The starting design is a 121-residue nanobody directed at an OmpA family protein from Pseudoxanthomonas. All structures and binding effects described here come from computation, and none is an experimental finding.

Target sequence, possibly a single domain of the protein: MAAADVVDGRSARILFDSGSAVVPADTSARLSGVLGTLSADPGKRVRVSGFHDASGDAAANEALAKQRAEAIQQWLVVNGVAADRITLDKPAQTTGSGDADEARRVDVLVE

Starting nanobody: QVQLVESGGGVVQPGRSLRLSCAASGFLSNVIFTGWYRQAPGKQRELVARIWTAGGRTNYADSVKGRFTISRDNSKNTMYLQMNSLKPEDTAVYYCAAGVLVEEFRFVLYWGQGTQVTVSS

In silico complex, binder last:
């Protein structure tokens, strides 16, 4: 066991189950670095982008990607991040990179 | 640079309580949060409870909400986890942790050595 681990405070990925926009149980842990940065620097903002895997209906998948991003935005507000610090970003393509498990995600980036 | 020492683990029967303590020392000025993680054999380490230095907001794993309470005593640089209504599934090594901002966007998560909690009849 390492005595210390380096944690990225700039970005995080929140991985979702197939067909689901339910906020995953590990979200608080995965957002530790991002929340730490936002707490330490009131001038920072956060960009939230939702994605889906390559399977299924395109229109339903885009709605799912948006729902995932909205769920994480709401989670951040409940966890103390002012709404005006959060930008929901619609990427040009909402199909996530990688295999299906990695594609079903929300990317959170501090700016 | 931050040293964390846990105490208070042990073997208890289901339904009983334990209080874990975590004494922190070293350079503490940039600690952003402290918390407790646990790891059962063959499983990944998971967040149990966290308390943020600024404002004192807390986060709990769903599995422990209503049963566990994190608190701190800043005059002693000590954090506590009160564990009530313990269940066999709470059996794990419990680690104290501190998140420290070392550079912009870069945190170090320091760990204690862990204290064993075993809940069995």
């Amino acid at each position: 066991m390492a005595a210390a681990d380096v944690v990225d405070g700039r970005s995080a990925r929140i991985l979702f189950d197939s067909g689901s926009a339910v906020v995953p149980a590990d979200t608080s842990a995965r957002l530790s670095g991002v929340l730490g940065t936002l707490s330490a620097d009131p001038g920072k903002r956060v960009r939230v982008s939702g994605f889906h895997d390559a399977s299924g209906d395109a229109a339903a998948n885009e709605a799912l990607a948006k729902q995932r991003a909205e769920a994480i935005q709401q989670w951040l507000v409940v966890n103390g991040v002012a709404a005006d610090r959060i930008t929901l970003d619609k990427p040009a393509q909402t199909t996530g990179s990688g295999d299906a498990d990695e594609a079903r995600r929300v990317d959170v980036l501090v700016e | 640079q931050v040293q964390l020492v846990e105490s208070g683990g042990g073997v208890v029967q289901p339904g009983r309580s334990l209080r874990l303590s975590c004494a922190a020392s070293g350079f503490l000025s940039n600690v952003i949060f402290t918390g407790w993680y646990r790891q059962a054999p063959g499983k990944q380490r998971e967040l149990v409870a966290r308390i943020w230095t600024a404002g004192g907001r807390t986060n709990y794993a769903d599995s422990v909400k209503g049963r566990f309470t994190i608190s701190r005593d800043n005059s002693k640089n000590t954090m506590y986890l009160q564990m009530n209504s313990l269940k066999p599934e709470d059996t794990a090594v419990y680690y104290c942790a501190a998140g420290v901002l070392v550079e912009e966007f870069r945190f170090v998560l320091y760990w204690g050595q862990g204290t064993q909690v075993t809940v069995s009849s």

Residues are numbered sequentially along each chain, without an antibody numbering scheme. The nanobody's CDR3 runs alongside a target strand, where binder Phe105, Phe107, Leu109 and the framework's Trp111 form backbone hydrogen bonds with target Gly9, Val7, Asp5 and Ala3, respectively. CDR1 and CDR2 lie against the helical stretch from target Ser28 to Gly36, and CDR2 also reaches target Asn79. Each candidate is compared with the baseline, the best design so far.

## Candidate 1: W52R

What is the expected affinity change for the CDR2 mutation W52R?

A decrease, so the baseline stands. Binder Trp52 rests against Leu35 and Gly36 of the target helix. The arginine variant has no reliable modelled pose, but a flexible, charged side chain is plausibly a poor substitute for an aromatic ring on this nonpolar patch.

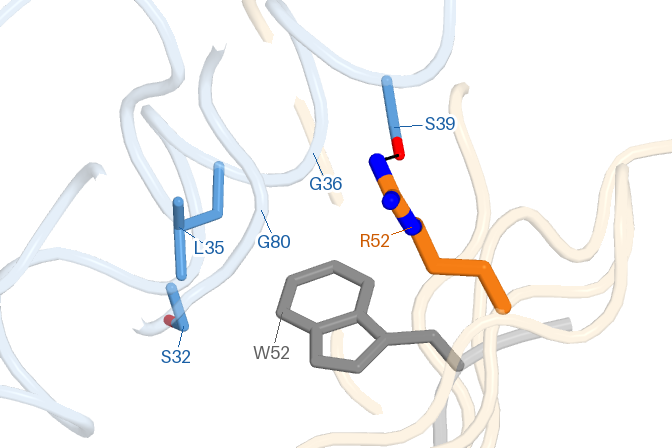
W52R near target Leu35, Gly36 and Ser39, with the old side chain gray, the new one orange and target residues blue. Dashes in these pictures mark polar contacts in a single prediction; the description keeps to bonds found in a majority of the models.

## Candidate 2: F107Y

Is F107Y, in CDR3, a good idea or a bad idea for binding?

A bad idea: predicted binding drops sharply, and the mutation is discarded. Binder Phe107 lays its ring against target Gly9, Gly33, Gly36 and Thr37. Glycines let a ring come very close to the backbone, which may leave little room for an added hydroxyl. The variant cannot be placed with confidence, so this remains an inference.

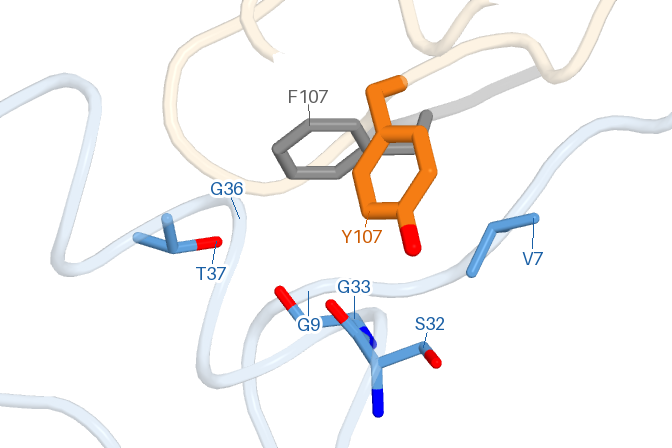
F107Y among target Val7, Gly9, Gly33, Gly36 and Thr37.

## Candidate 3: F105G

Suppose CDR3 carried F105G. Would the nanobody become a poorer binder?

Yes, it is predicted to be a far poorer one, and Phe105 stays. Its ring contacts target Gly9, Arg10, Thr37, Lys44 and Val110, bridging loops, helix and strand. No dependable pose emerges with glycine, which removes the whole side chain and probably loosens the CDR3 backbone too.

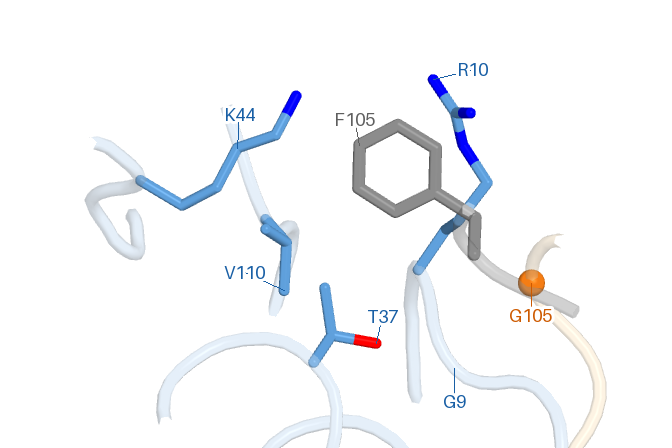
F105G beside target Gly9, Arg10, Thr37, Lys44 and Val110.

## Candidate 4: R106K

Is R106K, in CDR3, predicted to strengthen or weaken binding?

Neither; predicted binding stays about the same, and the baseline is kept. Binder Arg106 leans on Val6 of the target strand, and lysine does likewise. Both offer a long carbon chain with a positive tip, which likely makes them interchangeable here.

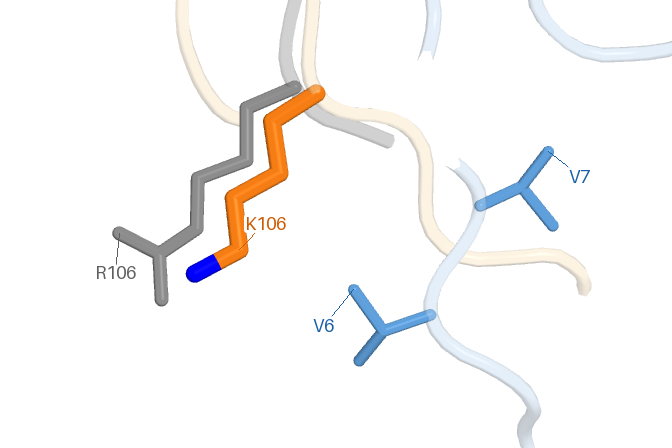
R106K next to target Val6 and Val7.

## Candidate 5: R50Y

Imagine a nanobody that differs from the baseline only by R50Y in CDR2. How would its affinity compare?

Its predicted affinity is lower, so arginine remains. Binder Arg50 hydrogen bonds to target Ser32 and to both the side chain and backbone of target Ser28. Tyrosine's single hydroxyl probably cannot reproduce that network, although the variant's pose is too uncertain to show what it does instead.

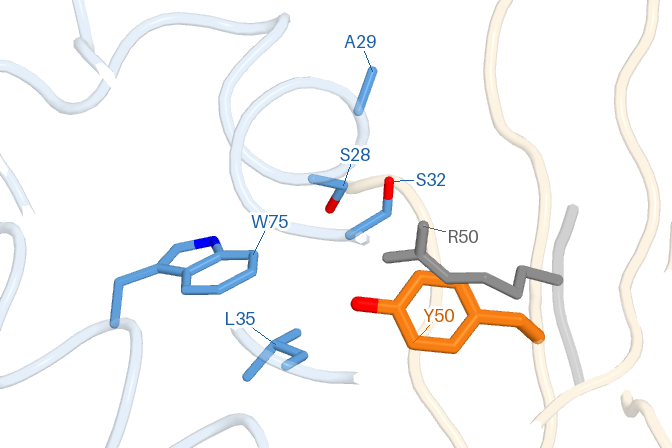
R50Y near target Ser28, Ala29, Ser32, Leu35 and Trp75.

## Candidate 6: F105D

Does F105D leave the nanobody binding better or worse than the baseline?

Much worse, by prediction, and it is not kept. The target's Arg10 and Lys44 might seem to invite a negative charge, yet the aspartate variant finds no convincing pose. The site around binder Phe105, which includes target Thr37 and Val110, appears to need a broad nonpolar surface.

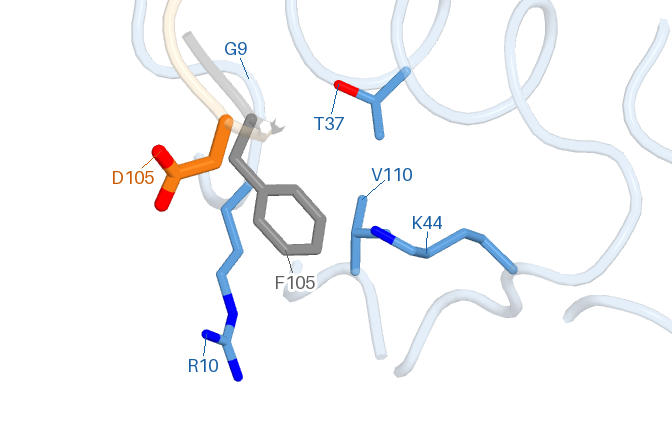
F105D with target Arg10, Thr37, Lys44 and Val110.

## Candidate 7: V108L

What affinity change is expected from V108L in CDR3?

An increase, and this candidate becomes the baseline. Binder Val108 only grazes target Ala4 and Asp5, whereas leucine settles against target Val6. Its extra reach seems to supply a useful hydrophobic contact with the strand, even though binder Trp111 stops packing against target Ala3.

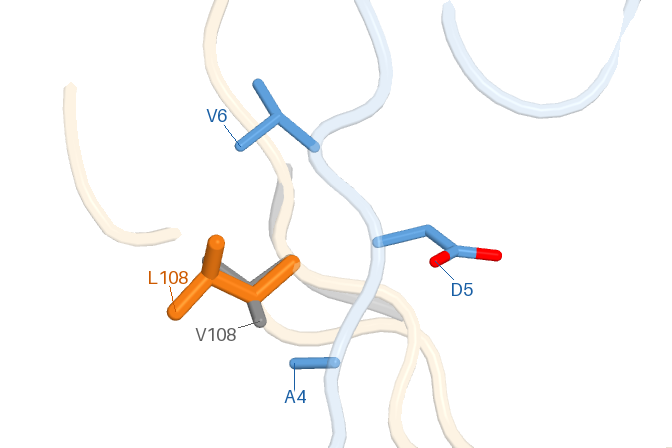
V108L alongside target Ala4, Asp5 and Val6.

## Candidate 8: W52Y

With Leu108 in place, is W52Y a good or a bad idea?

Neither, really. Predicted binding holds steady, and Trp52 is retained. Tyrosine keeps the contact with target Leu35 and trades target Gly36 for Ser39. Elsewhere, binder Ile32 and Arg50 gain packing against target Ala40 and Ser32, respectively, and binder Arg57 hydrogen bonds to the backbone of target Gly80. Taken with W52R, this suggests that either aromatic ring can cover the helix.

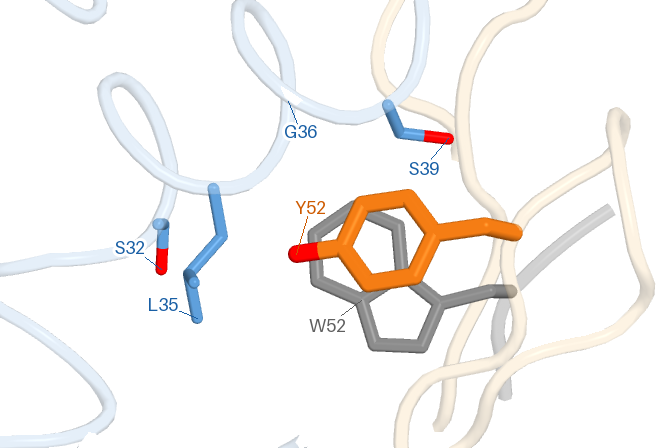
W52Y near target Ser32, Leu35, Gly36 and Ser39.

## Candidate 9: F107Y

Suppose F107Y were added to the baseline that now carries V108L. Would it become a poorer binder?

Yes, a much poorer one in the prediction, so phenylalanine stays. Tyr107 preserves the backbone bond to target Val7, packs against target Val7 and Gly33, and hydrogen bonds to the latter's backbone. However, it loses phenylalanine's contacts with target Gly9, Gly36 and Thr37. The hydroxyl apparently displaces the ring from a snug site, at a cost the new bond does not repay.

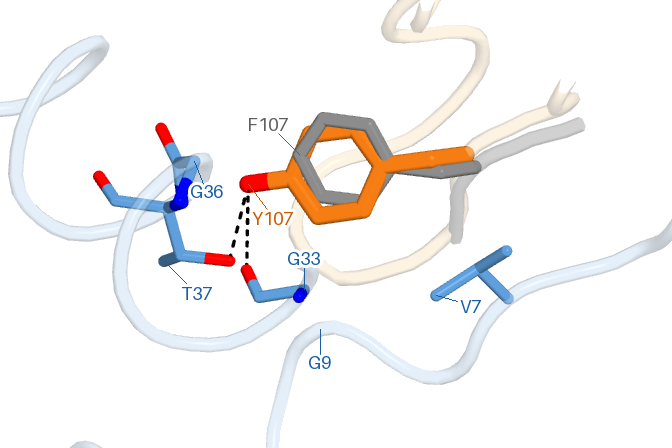
F107Y with target Val7, Gly9, Gly33, Gly36 and Thr37.

## Candidate 10: F105R

Is the F105R variant predicted to bind more strongly or more weakly?

Far more weakly, and the baseline is unchanged. Arginine is large, but its charge would enter the site that binder Phe105 occupies beside target Arg10 and Lys44, where repulsion is likely. No trustworthy pose is available to confirm this. With glycine and aspartate also faring badly, loss of the nonpolar ring is the simplest shared explanation.

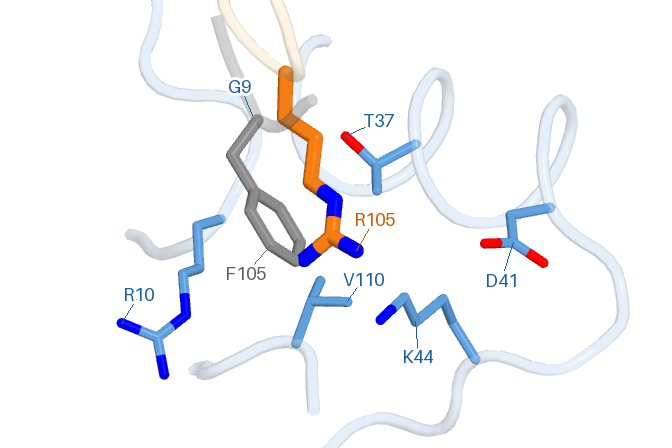
F105R among target Arg10, Thr37, Asp41, Lys44 and Val110.

## Candidate 11: L108K

Picture the baseline with L108K as its only change. How would its affinity compare?

Computed affinity is much lower, so leucine is kept. Binder Leu108 sits against target Val6, while lysine merely brushes target Asp5 and Val6 and forms no salt bridge. The mutation seems to give up hydrophobic packing and bring in a charge with no firm partner.

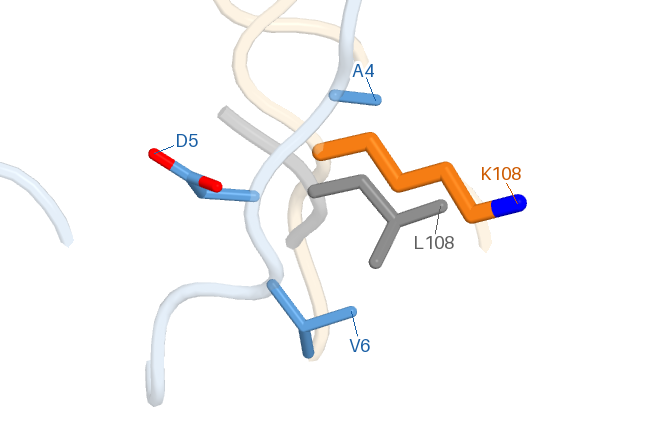
L108K beside target Ala4, Asp5 and Val6.

## Candidate 12: G99L

With G99L in CDR3, does the nanobody bind the target better or worse than the baseline does?

Better, by prediction, and G99L joins V108L in the baseline. Binder Gly99 has no persistent contact with the target, whereas leucine reaches target Val7, plausibly filling empty space.

The wider interface shifts too. Binder Gln44 gains contact with target Asp26, while binder Trp52 leaves target Gly36. The hydrogen bonds from binder Arg50 to target Ser32 and from binder Asn59 to target Asn79 disappear. The benefit may therefore involve a reseating of the nanobody as well as the new contact.

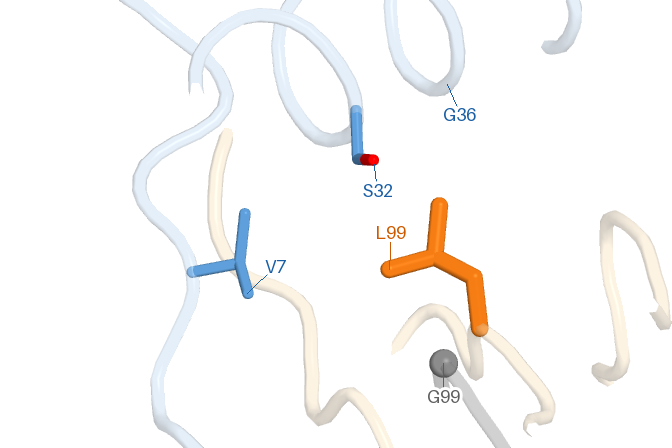
G99L near target Val7, Ser32 and Gly36.

## Candidate 13: R50Y

What affinity change is expected from R50Y now that Leu99 and Leu108 are present?

None to speak of, and Arg50 stays. In this baseline it hydrogen bonds to target Asn79, and tyrosine does the same, although binder Gln44 loses contact with target Asp26. The same mutation lowers predicted affinity in the starting design, probably because arginine there holds a serine network that is harder to replace.

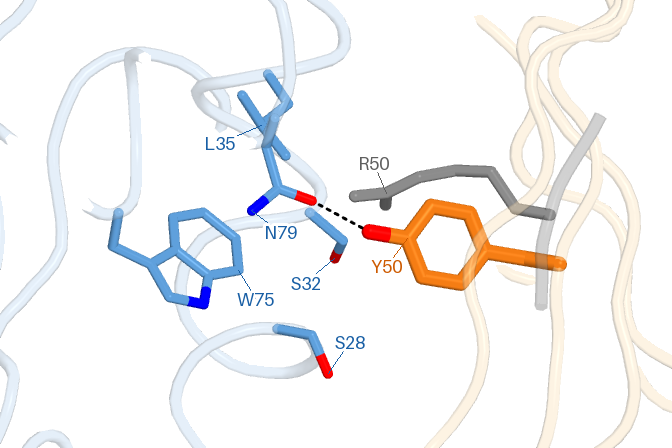
R50Y with target Ser28, Ser32, Leu35, Trp75 and Asn79.

## Candidate 14: R57Q

How about R57Q in CDR2: good or bad for binding?

Neither; modelled binding is about level, and the mutation is not carried forward. Binder Arg57 hydrogen bonds to the backbone of target Asn79, while glutamine makes no lasting contact. That bond apparently contributes little overall, as can happen when water is a ready substitute.

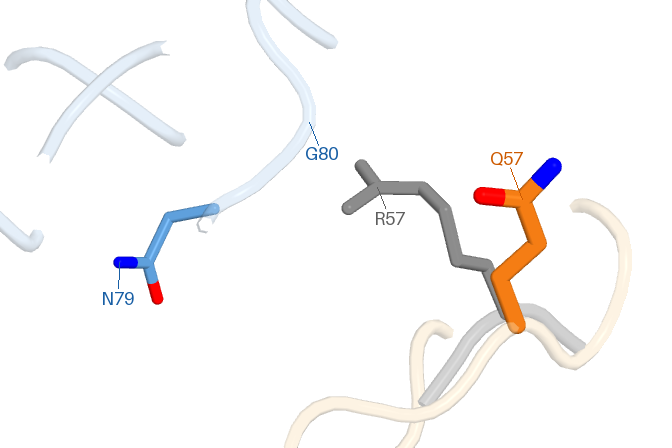
R57Q beside target Asn79 and Gly80.

## Candidate 15: L109K

If CDR3 carried L109K, would the nanobody be a poorer binder?

No, it is predicted to be about as good as before, and the baseline stands. The backbone bond to target Asp5 survives. Lysine exchanges leucine's packing against target Val7 for a hydrogen bond to target Ser32, and binder Gln44 parts from target Asp26. Either these changes roughly cancel or this position contributes mainly through its backbone.

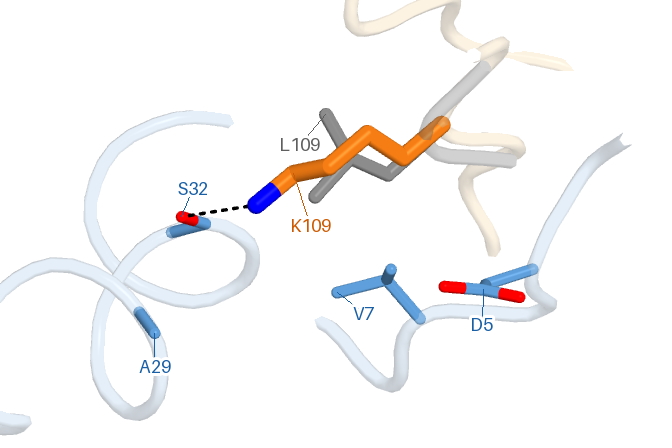
L109K among target Asp5, Val7, Ala29 and Ser32.

## Candidate 16: Y110A

Should Y110A, at the end of CDR3, be expected to strengthen or weaken binding?

Neither; predicted binding hardly moves, and Tyr110 is retained. Its ring lies against target Ala4, whereas alanine only skims target Ala3 and Ala4. Since the whole ring can go, this contact looks peripheral.

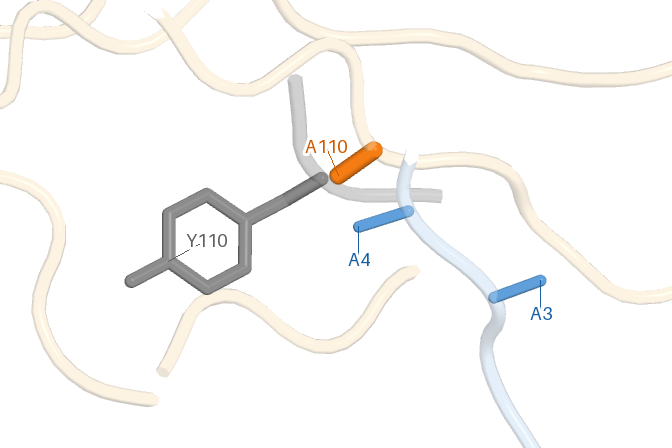
Y110A next to target Ala3 and Ala4.

## Candidate 17: R106L

Imagine changing the baseline only by R106L. How would the affinity compare?

Predicted affinity is higher, and this becomes the baseline. Binder Arg106 by now makes only glancing contact with target Val6, Val7 and Gly9, and leucine touches the two valines just as lightly. Elsewhere, the binder's framework Tyr37 gains a hydrogen bond to target Ser28. The local contacts do not explain the gain. Removing a positive charge beside nonpolar residues may help, which would fit the neutral result for R106K.

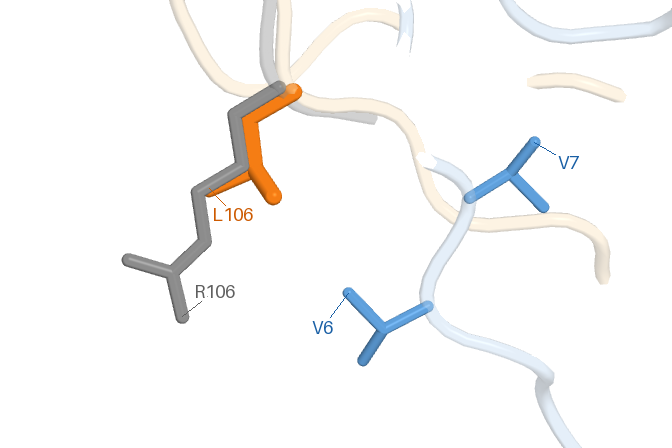
R106L alongside target Val6 and Val7.

## Candidate 18: L99N

Does L99N leave the nanobody a better or a worse binder than the baseline?

A worse one, according to the prediction, so leucine stays. In the current baseline, binder Leu99 rests against target Ser32, which asparagine scarcely reaches. Asparagine is similar in size but polar, and may pay a cost for shedding water without gaining a hydrogen bond to the target.

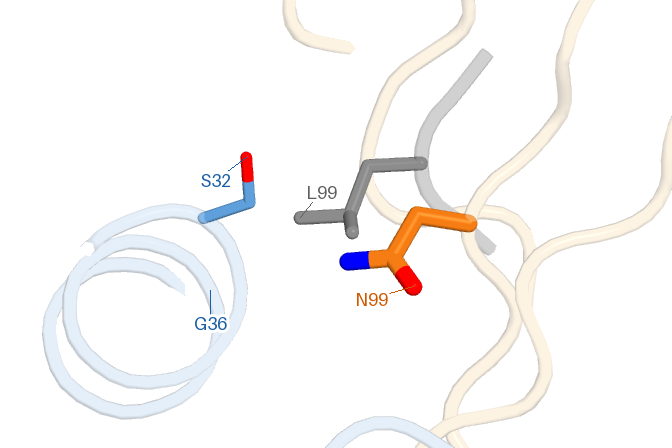
L99N near target Ser32 and Gly36.

## Candidate 19: L99V

What is the expected affinity change for L99V?

Little or none, and Leu99 is kept. Valine has only slight contact with target Ser32, while binder Tyr37 and Leu109 gain packing against target Ser28 and Val7, respectively. Valine and asparagine both loosen the Ser32 contact, yet only asparagine lowers predicted binding. Nonpolar character therefore seems to matter more than that particular contact.

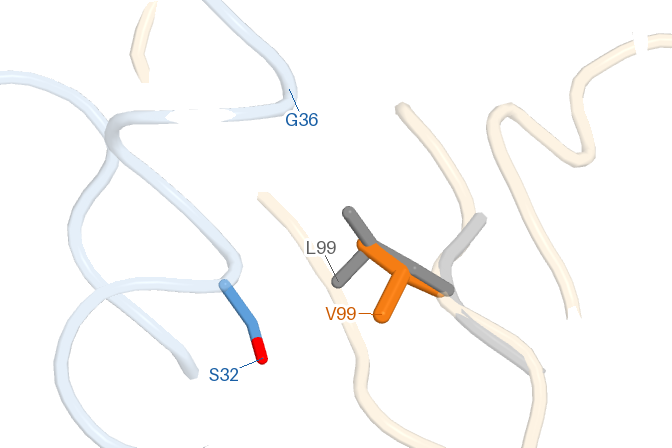
L99V near target Ser32 and Gly36.

## What the target wants from a binder

The best design overall carries G99L, R106L and V108L, all in CDR3. It has a confidently modelled interface and is predicted to bind far better than the starting design.

Final nanobody: QVQLVESGGGVVQPGRSLRLSCAASGFLSNVIFTGWYRQAPGKQRELVARIWTAGGRTNYADSVKGRFTISRDNSKNTMYLQMNSLKPEDTAVYYCAALVLVEEFLFLLYWGQGTQVTVSS

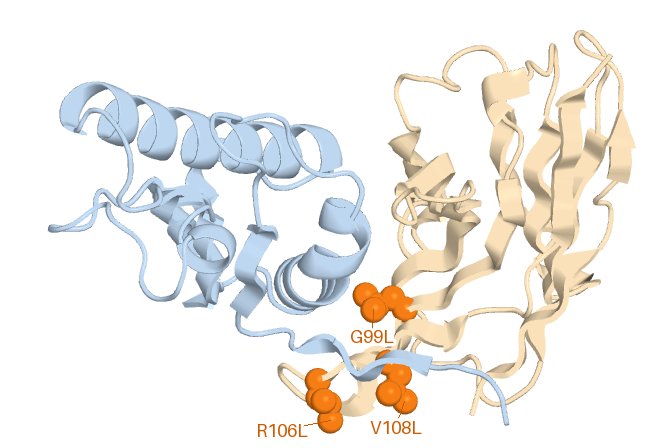
The whole final complex, with the target pale blue, the binder pale orange and the side chains changed by G99L, R106L and V108L as orange spheres.

The predictions favor a CDR3 that pairs its backbone with the target from Ala3 to Gly9 and anchors itself with two phenylalanines. Binder Phe105 occupies the site lined by target Arg10, Thr37, Lys44 and Val110, and binder Phe107 lies against the helix at target Gly33 and Gly36. Around these anchors they favor nonpolar binder side chains: leucine at 108 to reach target Val6, leucine or valine at 99, and leucine over a positive residue at 106.

In CDR2, the predictions favor an aromatic ring at 52 against target Leu35. Arginine at 50 suits both arrangements tested, while tyrosine matches it only in the later one, where either bonds to target Asn79. Binder positions 57, 109 and 110 tolerate the mutations tried. The salt bridge from binder Glu104 to target Lys44 and the hydrogen bonds of binder Trp111 persist, but their importance is untested.

The changes to avoid, on these predictions, are glycine or a charged residue at binder position 105, tyrosine at 107 and lysine at 108, with smaller penalties for arginine at 52 and asparagine at 99.